# Stepwise mutation of a minibinder against a Bacteroidales protein

The target was the large polyvalent protein-associated domain-containing protein from Bacteroidales, or possibly one domain of it.

Target sequence: MDFKEIPTDCSREAIKIREKIIKDYYAQWISEHPDKKIWNKNLGAYIHIKFLSINETYEKASRRYESTLAVLNLTEVLEKAVKVGECPAKRNTRNQKQFEKLYMMQFGNVKLTVGLQRSNQELVQYCITVPQQQSKVK

Starting binder sequence: QLSEYVTENALDRLINEYGMTEEEARKAVEEAAKKPSTIVMAQDKNGEVVPMYLFQFDDLDGDPIWVLVKVQ

Co-folded model of the target and the binder:
């Protein structure tokens, strides 16, 4: 029996493999969702997937195995996450300049950040992470 | 004031998930502790909607990260 596994460690090689997995997943997801958006029940609005969504997510989510798994559940995360807070977007950061604010959202232990885009008032998926459960043993 | 439980959890997440040094993480938690508490209604591990403290931090890229802790 031979199958591909998602590496679980924090080595640079493992991170690069998970980056590719996330990028390939988004490509497949977009092919299955040509309008590139998912209705979120809590916000009563669509959350859009854009190029920025992919770029921000693969760099951060690939650092942890659990965050990568959360990205592979993208549709459910986007549908079911609940807003727990918001903050103004930072004008002096390149990656946040296009947003007027960021929503902090959760689905179970999955943390989702969504940006309100200034130009068109669309909500755009920004970042997905999962807290590392193993550090709590301490 | 942040409890020891919240402080340890936040430090571990800032260091281990978000890549801060211990010194950076401790400074971030100290700064968060100076702000008025924010309380939100959120689900706990059992799915029950309860009041929780929301503590927000910035990672090294300036992106928001946060910890939710049940109100005692």
């Amino acid at each position: 029996m031979d199958f591909k596994e998602i590496p679980t460690d924090c080595s640079r090689e493992a991170i690069k493999i998970r980056e590719k997995i996330i990028k390939d997943y988004y490509a497949q997801w977009i092919s299955e969702h040509p309008d590139k958006k998912i209705w979120n029940k809590n916000l009563g609005a669509y959350i859009h997937i854009k190029f920025l969504s992919i770029n921000e997510t693969y760099e951060k989510a690939s650092r942890r195995y659990e965050s990568t798994l959360a990205v592979l559940n993208l549709t459910e995360v986007l549908e079911k996450a609940v807003k727990v807070g918001e903050c103004p977007a930072k004008r002096n950061t390149r990656n946040q300049k296009q947003f007027e604010k960021l929503y902090m959202m959760q689905f179970g232990n999955v943390k989702l950040t969504v940006g309100l885009q200034r130009s068109n008032q669309e909500l755009v998926q920004y970042c997905i992470t999962v807290p590392q459960q193993q550090s709590k043993v301490k | 004031q942040l409890s020891e439980y919240v402080t340890e959890n936040a430090l571990d997440r800032l260091i281990n998930e978000y890549g801060m040094t211990e010194e950076e993480a401790r400074k971030a938690v100290e700064e968060a502790a100076k702000k008025p508490s924010t309380i939100v209604m959120a689900q706990d591990k059992n799915g029950e909607v309860v009041p929780m403290y929301l503590f927000q931090f910035d990672d090294l890229d300036g992106d928001p990260i946060w910890v939710l802790v049940k109100v005692q």

Every structure and binding outcome described here was computed rather than measured.

Step 1. Q56I altered the binder's second strand, where Gln56 had packed against target Cys87 and Met104. The mutation was predicted to tighten binding, and the variant became the baseline. Ile56 rested on Met104 alone, so the benefit probably came from matching a nonpolar side chain to a nonpolar patch of the target's strands.

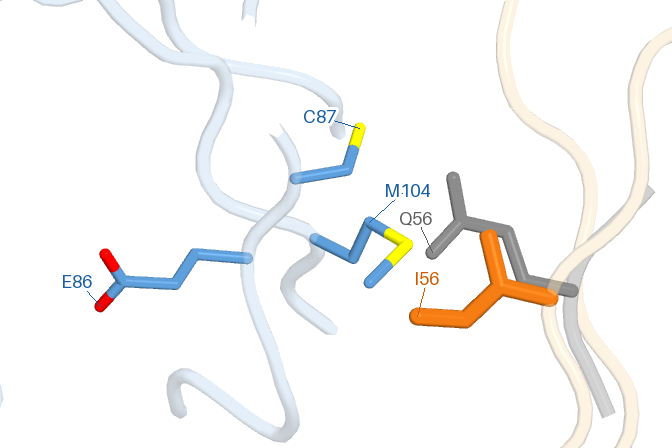
Q56I near target Glu86, Cys87 and Met104, with the old side chain gray, the new one orange and target residues blue. The close-ups each come from a single predicted structure, whose polar contacts are dashed; the text goes by what most predictions agree on, which may be fewer bonds.

Step 2. In D12E/D61K/P64L, binder Asp12, in the first helix, had lacked a steady partner, loop residue Asp61 had paired with target Lys60, and Pro64, in the third strand, had lain against target Cys87 and Leu102. The modelled complex was less stable, and the baseline was kept. Glu12 reached target Ser135 and Leu64 met Leu102 and Met104, but neither Lys61 nor binder Asp59 paired with Lys60. Placing a positive charge near that lysine may have contributed.

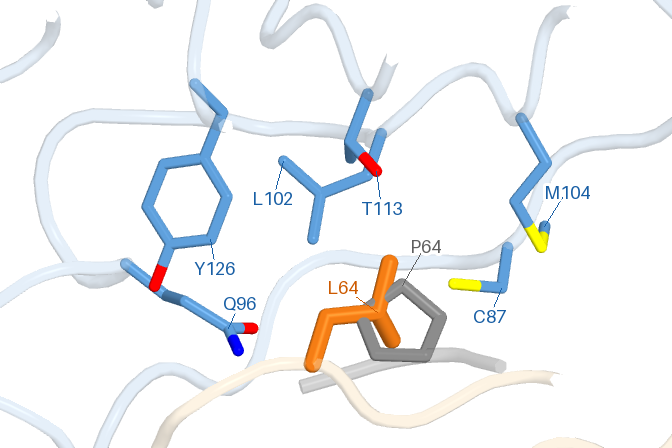
P64L with target Cys87, Gln96, Leu102, Met104, Thr113 and Tyr126.

Step 3. P64L alone replaced the proline lying against target Cys87 and Leu102. Predicted binding was worse than that of the baseline. Leu64 added Met104 to these contacts, but the binder shifted. Its Asn16 and Glu17 engaged target Gln132 and Lys111, while its Asp59 and Asp61 released Lys60 and its Asp63 released Gln96. The lost polar contacts apparently outweighed the gains.

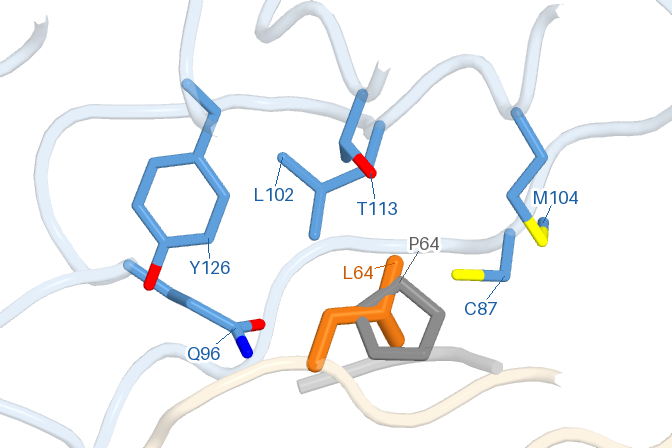
P64L among target Cys87, Gln96, Leu102, Met104, Thr113 and Tyr126.

Step 4. I56Y exchanged the isoleucine resting on target Met104 for an aromatic residue. The variant was predicted to lower affinity and was set aside. Tyr56 touched both Cys87 and Met104, as glutamine had. Since both ranked below isoleucine, a compact, wholly nonpolar side chain seemed to matter more here than reach.

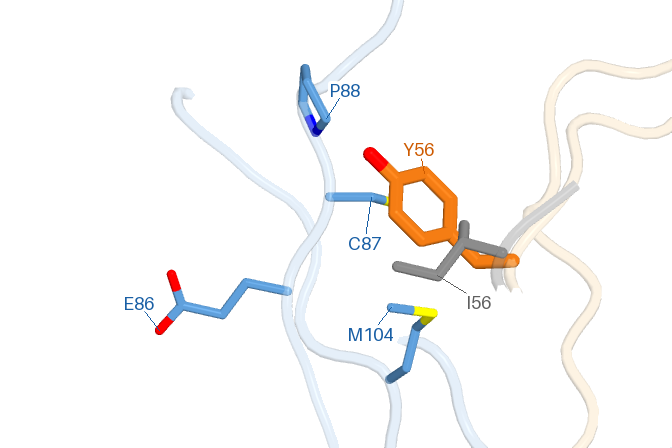
I56Y beside target Glu86, Cys87, Pro88 and Met104.

Step 5. Y18F/K45R changed binder Tyr18, a first-helix residue that had hydrogen-bonded to target Lys111 and packed on Pro131, and loop residue Lys45, which had no steady partner. With both in place, computed binding was weaker than for the baseline. Neither new residue held a lasting contact. Removing the tyrosine hydroxyl was the likelier cause, although it was not tested separately.

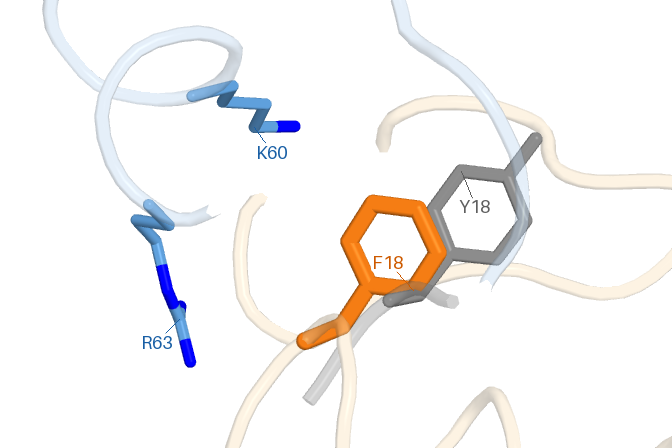
Y18F with target Lys60 and Arg63, the old binder overlaid on the new pose.

Step 6. D58Q/W66E replaced binder Asp58, a second-strand residue paired with target Lys90, and Trp66, a third-strand residue covering target Val84, Met104, Gln106 and Lys111 and hydrogen-bonding to Gln106 and Lys111. The pair was predicted to weaken binding greatly, and no reliable bound arrangement emerged. Exchanging a broad ring for a charge over a partly nonpolar surface was probably costly, though the lost acid at 58 could have shared the blame.

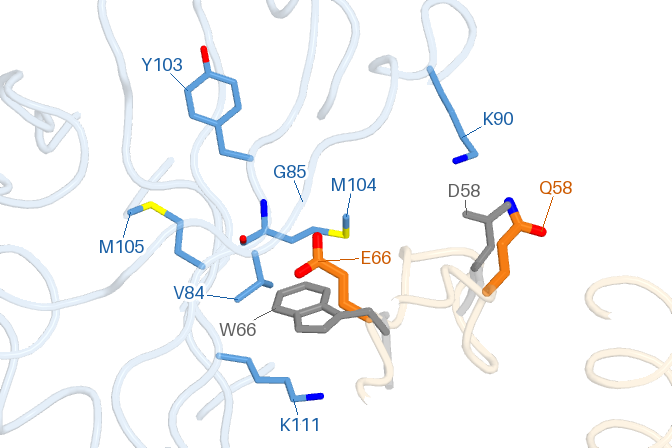
W66E and D58Q overlaid on the earlier pose, near target Val84, Lys90, Met104 and Lys111.

Step 7. In N16S/K45E/P64L, binder Asn16, in the first helix, had grazed target Gln132 and Gln134, Lys45 had lacked a partner, and Pro64 had lain against target Cys87 and Leu102. The modelled complex was more stable, and this variant became the baseline. Ser16 hydrogen-bonded to Gln132, Glu45 packed against Gln133, and Leu64 retained Leu102. The binder shifted, giving up its salt bridges to target Lys60 but bringing its Tyr5 and Asn9 to Gln134 and its Arg13 to Pro131. Because P64L alone had been unfavorable, the gain presumably needed one or both accompanying mutations, perhaps to seat the helix along this target loop.

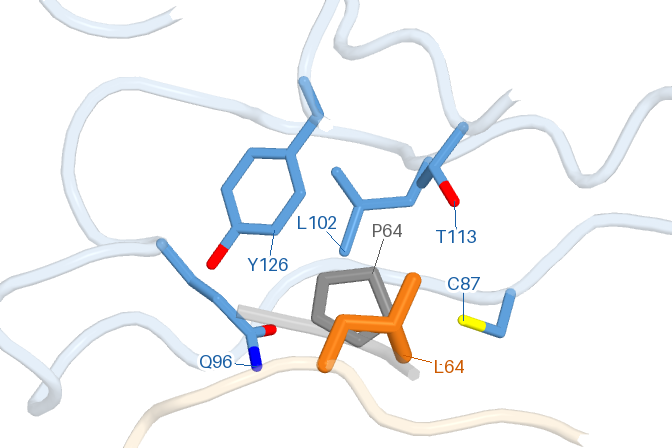
P64L near target Cys87, Gln96, Leu102, Thr113 and Tyr126, the old binder overlaid on the new pose.

Step 8. E17V replaced a first-helix glutamate that had formed a salt bridge with target Lys111, hydrogen-bonded to Thr129 and packed against Val130 and Pro131. Predicted binding was far worse than that of the baseline, and the binder could not be placed with confidence. Valine offers neither charge nor a hydrogen-bonding side chain, so this single change suggested that Glu17 anchored the helix.

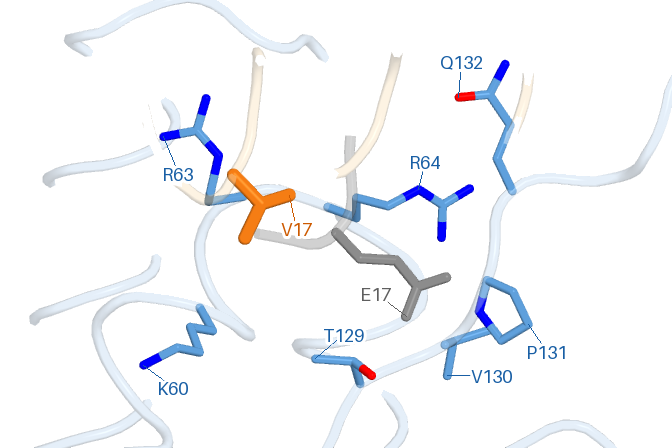
E17V overlaid on the earlier pose, near target Arg64, Thr129, Val130, Pro131 and Gln132.

Step 9. N9K/R13Q altered the same helix, where Asn9 had touched target Gln134, and Arg13 had lain on Pro131 while bonding to the Gln132 backbone. The variant was predicted to reduce affinity and was not retained. Lys9 only brushed Ser135, and Gln13 kept Pro131 without the backbone bond. Binder Tyr5 and Lys70 also let go of Gln134, suggesting a looser hold on the whole loop.

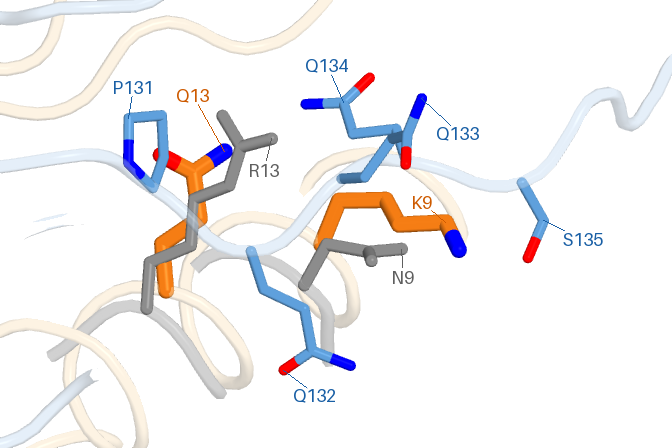
R13Q and N9K along target Pro131 to Ser135.

Step 10. D44I/D58E/D59L changed binder Asp44, a first-strand residue lightly touching target Asn109, and Asp58 and Asp59, which had respectively packed on and grazed target Lys90. With these in place, computed binding was far weaker than for the baseline, with no dependable pose. Such modest contacts did not explain the result. Replacing acids with hydrophobic residues may have disturbed the binder's fold or its attraction to a lysine-rich surface.

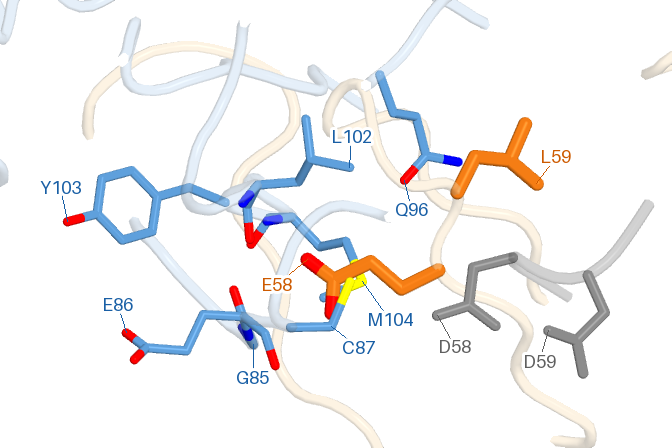
D58E and D59L overlaid on the earlier pose, near target Glu86, Cys87, Gln96, Leu102 and Met104.

Step 11. In I15F/L64I, binder Ile15, in the first helix, had just reached target Arg63, and Leu64 had rested on Leu102. The mutations were predicted to make binding much weaker. Phe15 met Ser135 and Lys136, and Ile64 touched Cys87 and Leu102, but the binder moved and its Tyr5, Asn9 and Arg13 lost contacts with Gln134 and Pro131. Either substitution could have displaced the helix.

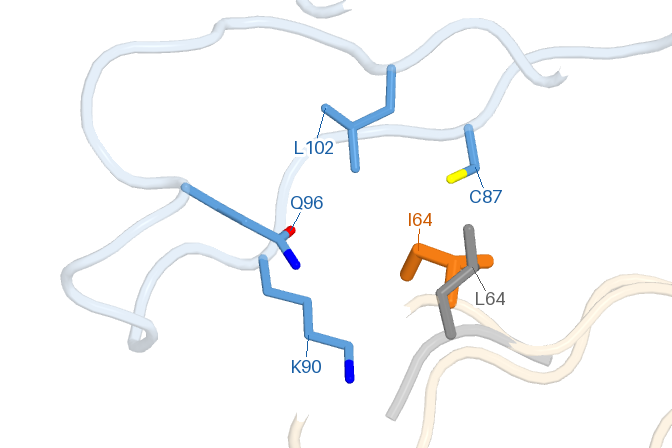
L64I near target Cys87, Lys90, Gln96 and Leu102, the old binder overlaid on the new pose.

Step 12. E17D/A42L/K70R involved binder Glu17, the partner of target Lys111 and Thr129, first-strand Ala42, in slight contact with target Gln106, and third-strand Lys70, which had packed and backbone-bonded against target Gln134. The complex was predicted to be far less stable, and no convincing pose was found. Aspartate preserved the charge but may have been too short to reach the same partners. The other mutations left this uncertain.

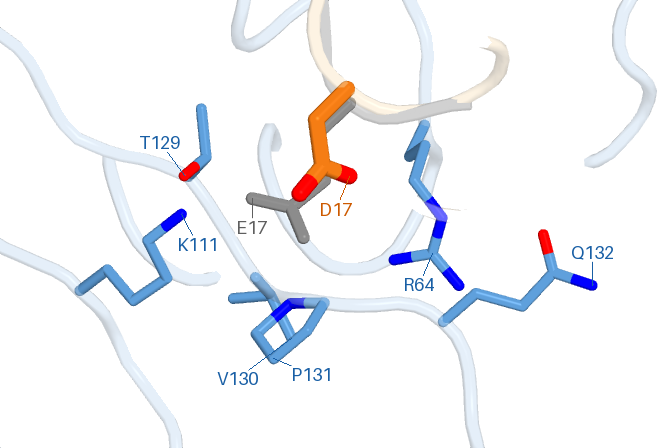
E17D overlaid on the earlier pose, near target Arg64, Lys111 and Thr129 to Gln132.

Step 13. R13Y/Y18Q/Q43D replaced binder Arg13, which had held target Pro131 and Gln132, Tyr18, which had contacted target Lys60 and Lys111, and first-strand Gln43, which had backbone-bonded to target Gln106 and touched Gly108. Predicted binding fell far below that of the baseline, without a trustworthy pose. Disturbing helix and strand contacts together probably removed too much support.

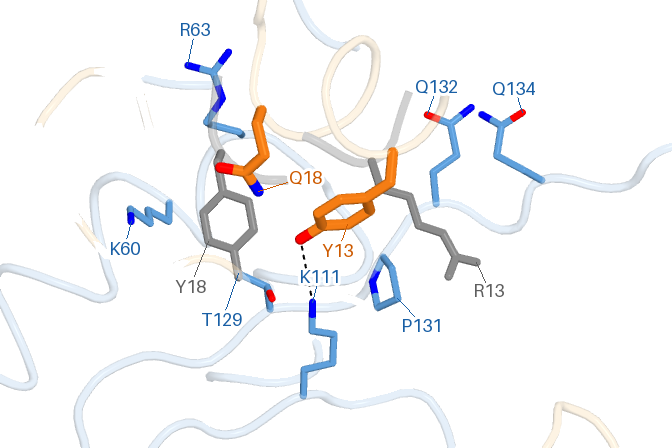
R13Y and Y18Q with target Lys60, Arg63, Lys111, Thr129, Pro131, Gln132 and Gln134.

Step 14. S16D replaced the serine hydrogen-bonded to target Gln132. The variant was predicted to leave affinity about the same, and Ser16 was kept. Asp16 packed against Gln132 and Arg64 and formed a salt bridge with the latter, apparently trading one polar interaction for another of similar value.

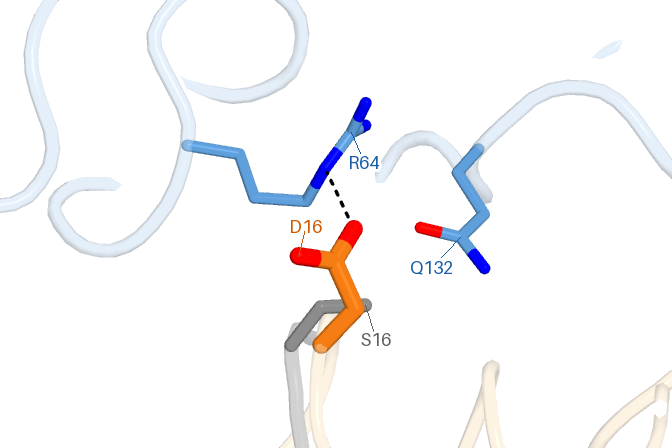
S16D with target Arg64 and Gln132.

Step 15. Y18Q/V67W/V69Y changed binder Tyr18, in contact with target Lys60 and Lys111, and the third-strand valines that had skimmed target Lys111 and Gln134, respectively. With these in place, modelled binding was much weaker than for the baseline. Gln18 and Tyr69 found no steady partner, Trp67 still only skimmed Lys111, and binder Tyr5 and Arg13 lost contacts with the target loop. Both the missing Tyr18 ring and the added strand bulk were plausible causes.

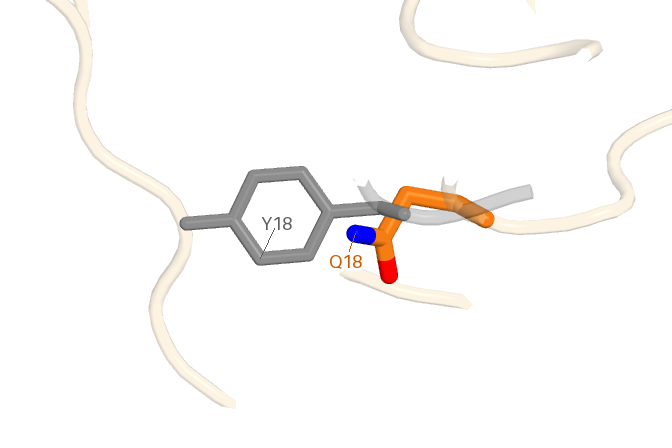
Y18Q with the old binder overlaid on the new pose and no target residue close enough to draw.

Step 16. R13Q/L64P replaced the arginine holding target Pro131 and Gln132 and the leucine resting on target Leu102. The pair was predicted to make little difference to binding, and the baseline stood. Gln13 made no lasting contact, while Pro64 met Cys87 and Leu102. The binder shifted, its Tyr5 and Asn9 leaving Gln134 as its Asp59 and Asp61 regained Lys60. The two arrangements seemed to offer comparable support.

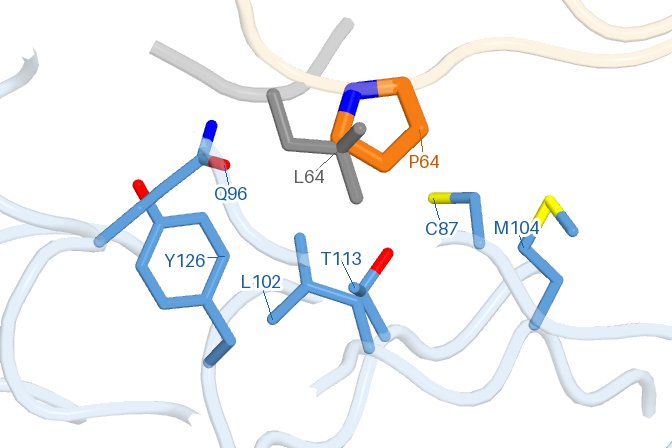
L64P with target Cys87, Gln96, Leu102, Met104, Thr113 and Tyr126.

Step 17. D12E/D58E lengthened binder Asp12, which had grazed target Gln132, and Asp58, which had packed against target Lys90. The modelled complex was more stable, and the variant became the baseline. Glu12 remained marginal, whereas Glu58 formed a salt bridge with Lys90, and binder Glu17 added packing against Thr129. The longer reach at 58 was a reasonable explanation, though neither mutation was tested alone.

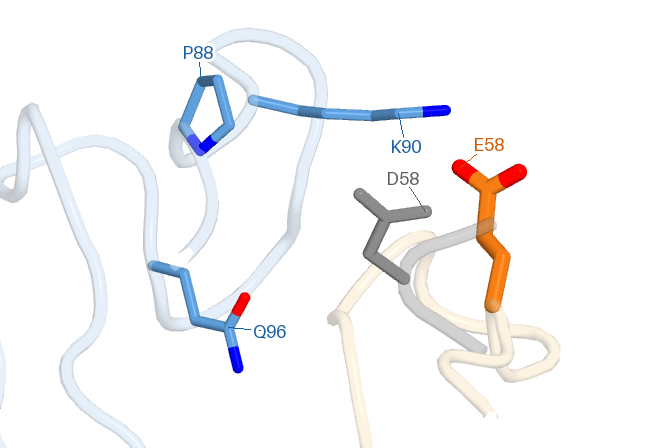
D58E with target Pro88, Lys90 and Gln96.

Step 18. In E12Q/R13V/E58F, binder Glu12 had brushed target Gln132, Arg13 had engaged Pro131, Gln134 and the Gln132 backbone, and Glu58 had paired with Lys90. Predicted binding was far worse than that of the baseline. Gln12 stayed peripheral, Val13 scarcely reached Pro131, and Phe58 lay against Lys90 with no charge to complement it. Losing polar contacts in both helix and strand probably accounted for the decline.

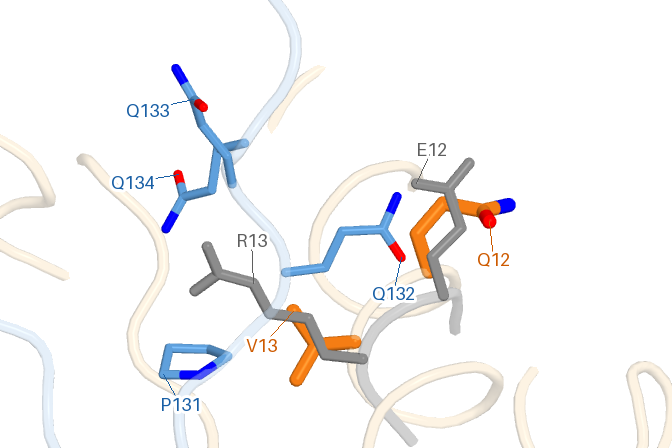
R13V and E12Q along target Pro131 to Gln134.

Step 19. E17W/W66Y/K70S replaced binder Glu17, which had bound target Lys111 and Thr129 to Pro131, Trp66, which had covered Val84, Met104 and Lys111 and bonded to Thr113, and Lys70, which had held Gln134. The variant was predicted to lower affinity sharply and yielded no credible pose. Given step 8, losing Glu17 may have sufficed, so the effects of Tyr66 and Ser70 remained unknown.

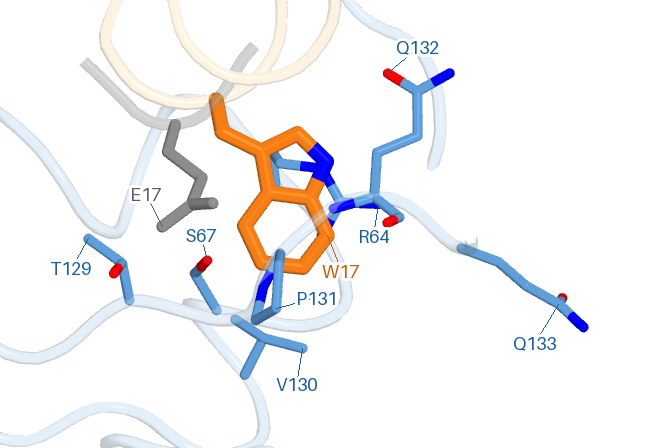
E17W overlaid on the earlier pose, near target Arg64, Ser67 and Thr129 to Gln133.

The best design was that of step 17, carrying D12E/N16S/K45E/Q56I/D58E/P64L. Its interface was modelled with confidence, and its predicted binding was far better than that of the starting binder.

Final binder sequence: QLSEYVTENALERLISEYGMTEEEARKAVEEAAKKPSTIVMAQDENGEVVPMYLFIFEDLDGDLIWVLVKVQ

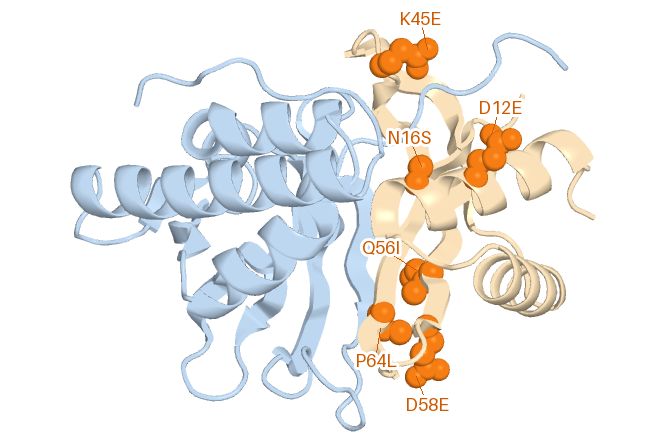
The final complex, with the target pale blue, the binder pale orange and side chains differing from the start as orange spheres.

Overall, the predictions favored nonpolar packing on the target's strands, flanked by well-placed polar contacts. Binder position 56 preferred a compact isoleucine against target Cys87 and Met104, while Trp66 covered Val84, Met104 and Lys111. Leucine at 64 met Leu102, but appeared in an improved design only alongside N16S/K45E. Nearby, binder Glu58 complemented target Lys90, and Asp63 hydrogen-bonded along the target's Thr93 to Gln96 loop.

In the binder's helix, the clearest predicted need was glutamate at 17, facing target Lys111 and Thr129. Tyr18 also bonded to Lys111, and Tyr5, Asn9 and Arg13 lined the target loop from Pro131 to Ser135, although Arg13 could be given up when Pro64 returned. Position 16 accepted either small polar residue, serine or aspartate. The predictions argued against replacing Glu17 and, less directly because other mutations were always present, against replacing Tyr18 or Trp66, removing the acid at 58, or putting bulky hydrophobic residues at positions that only skimmed the target.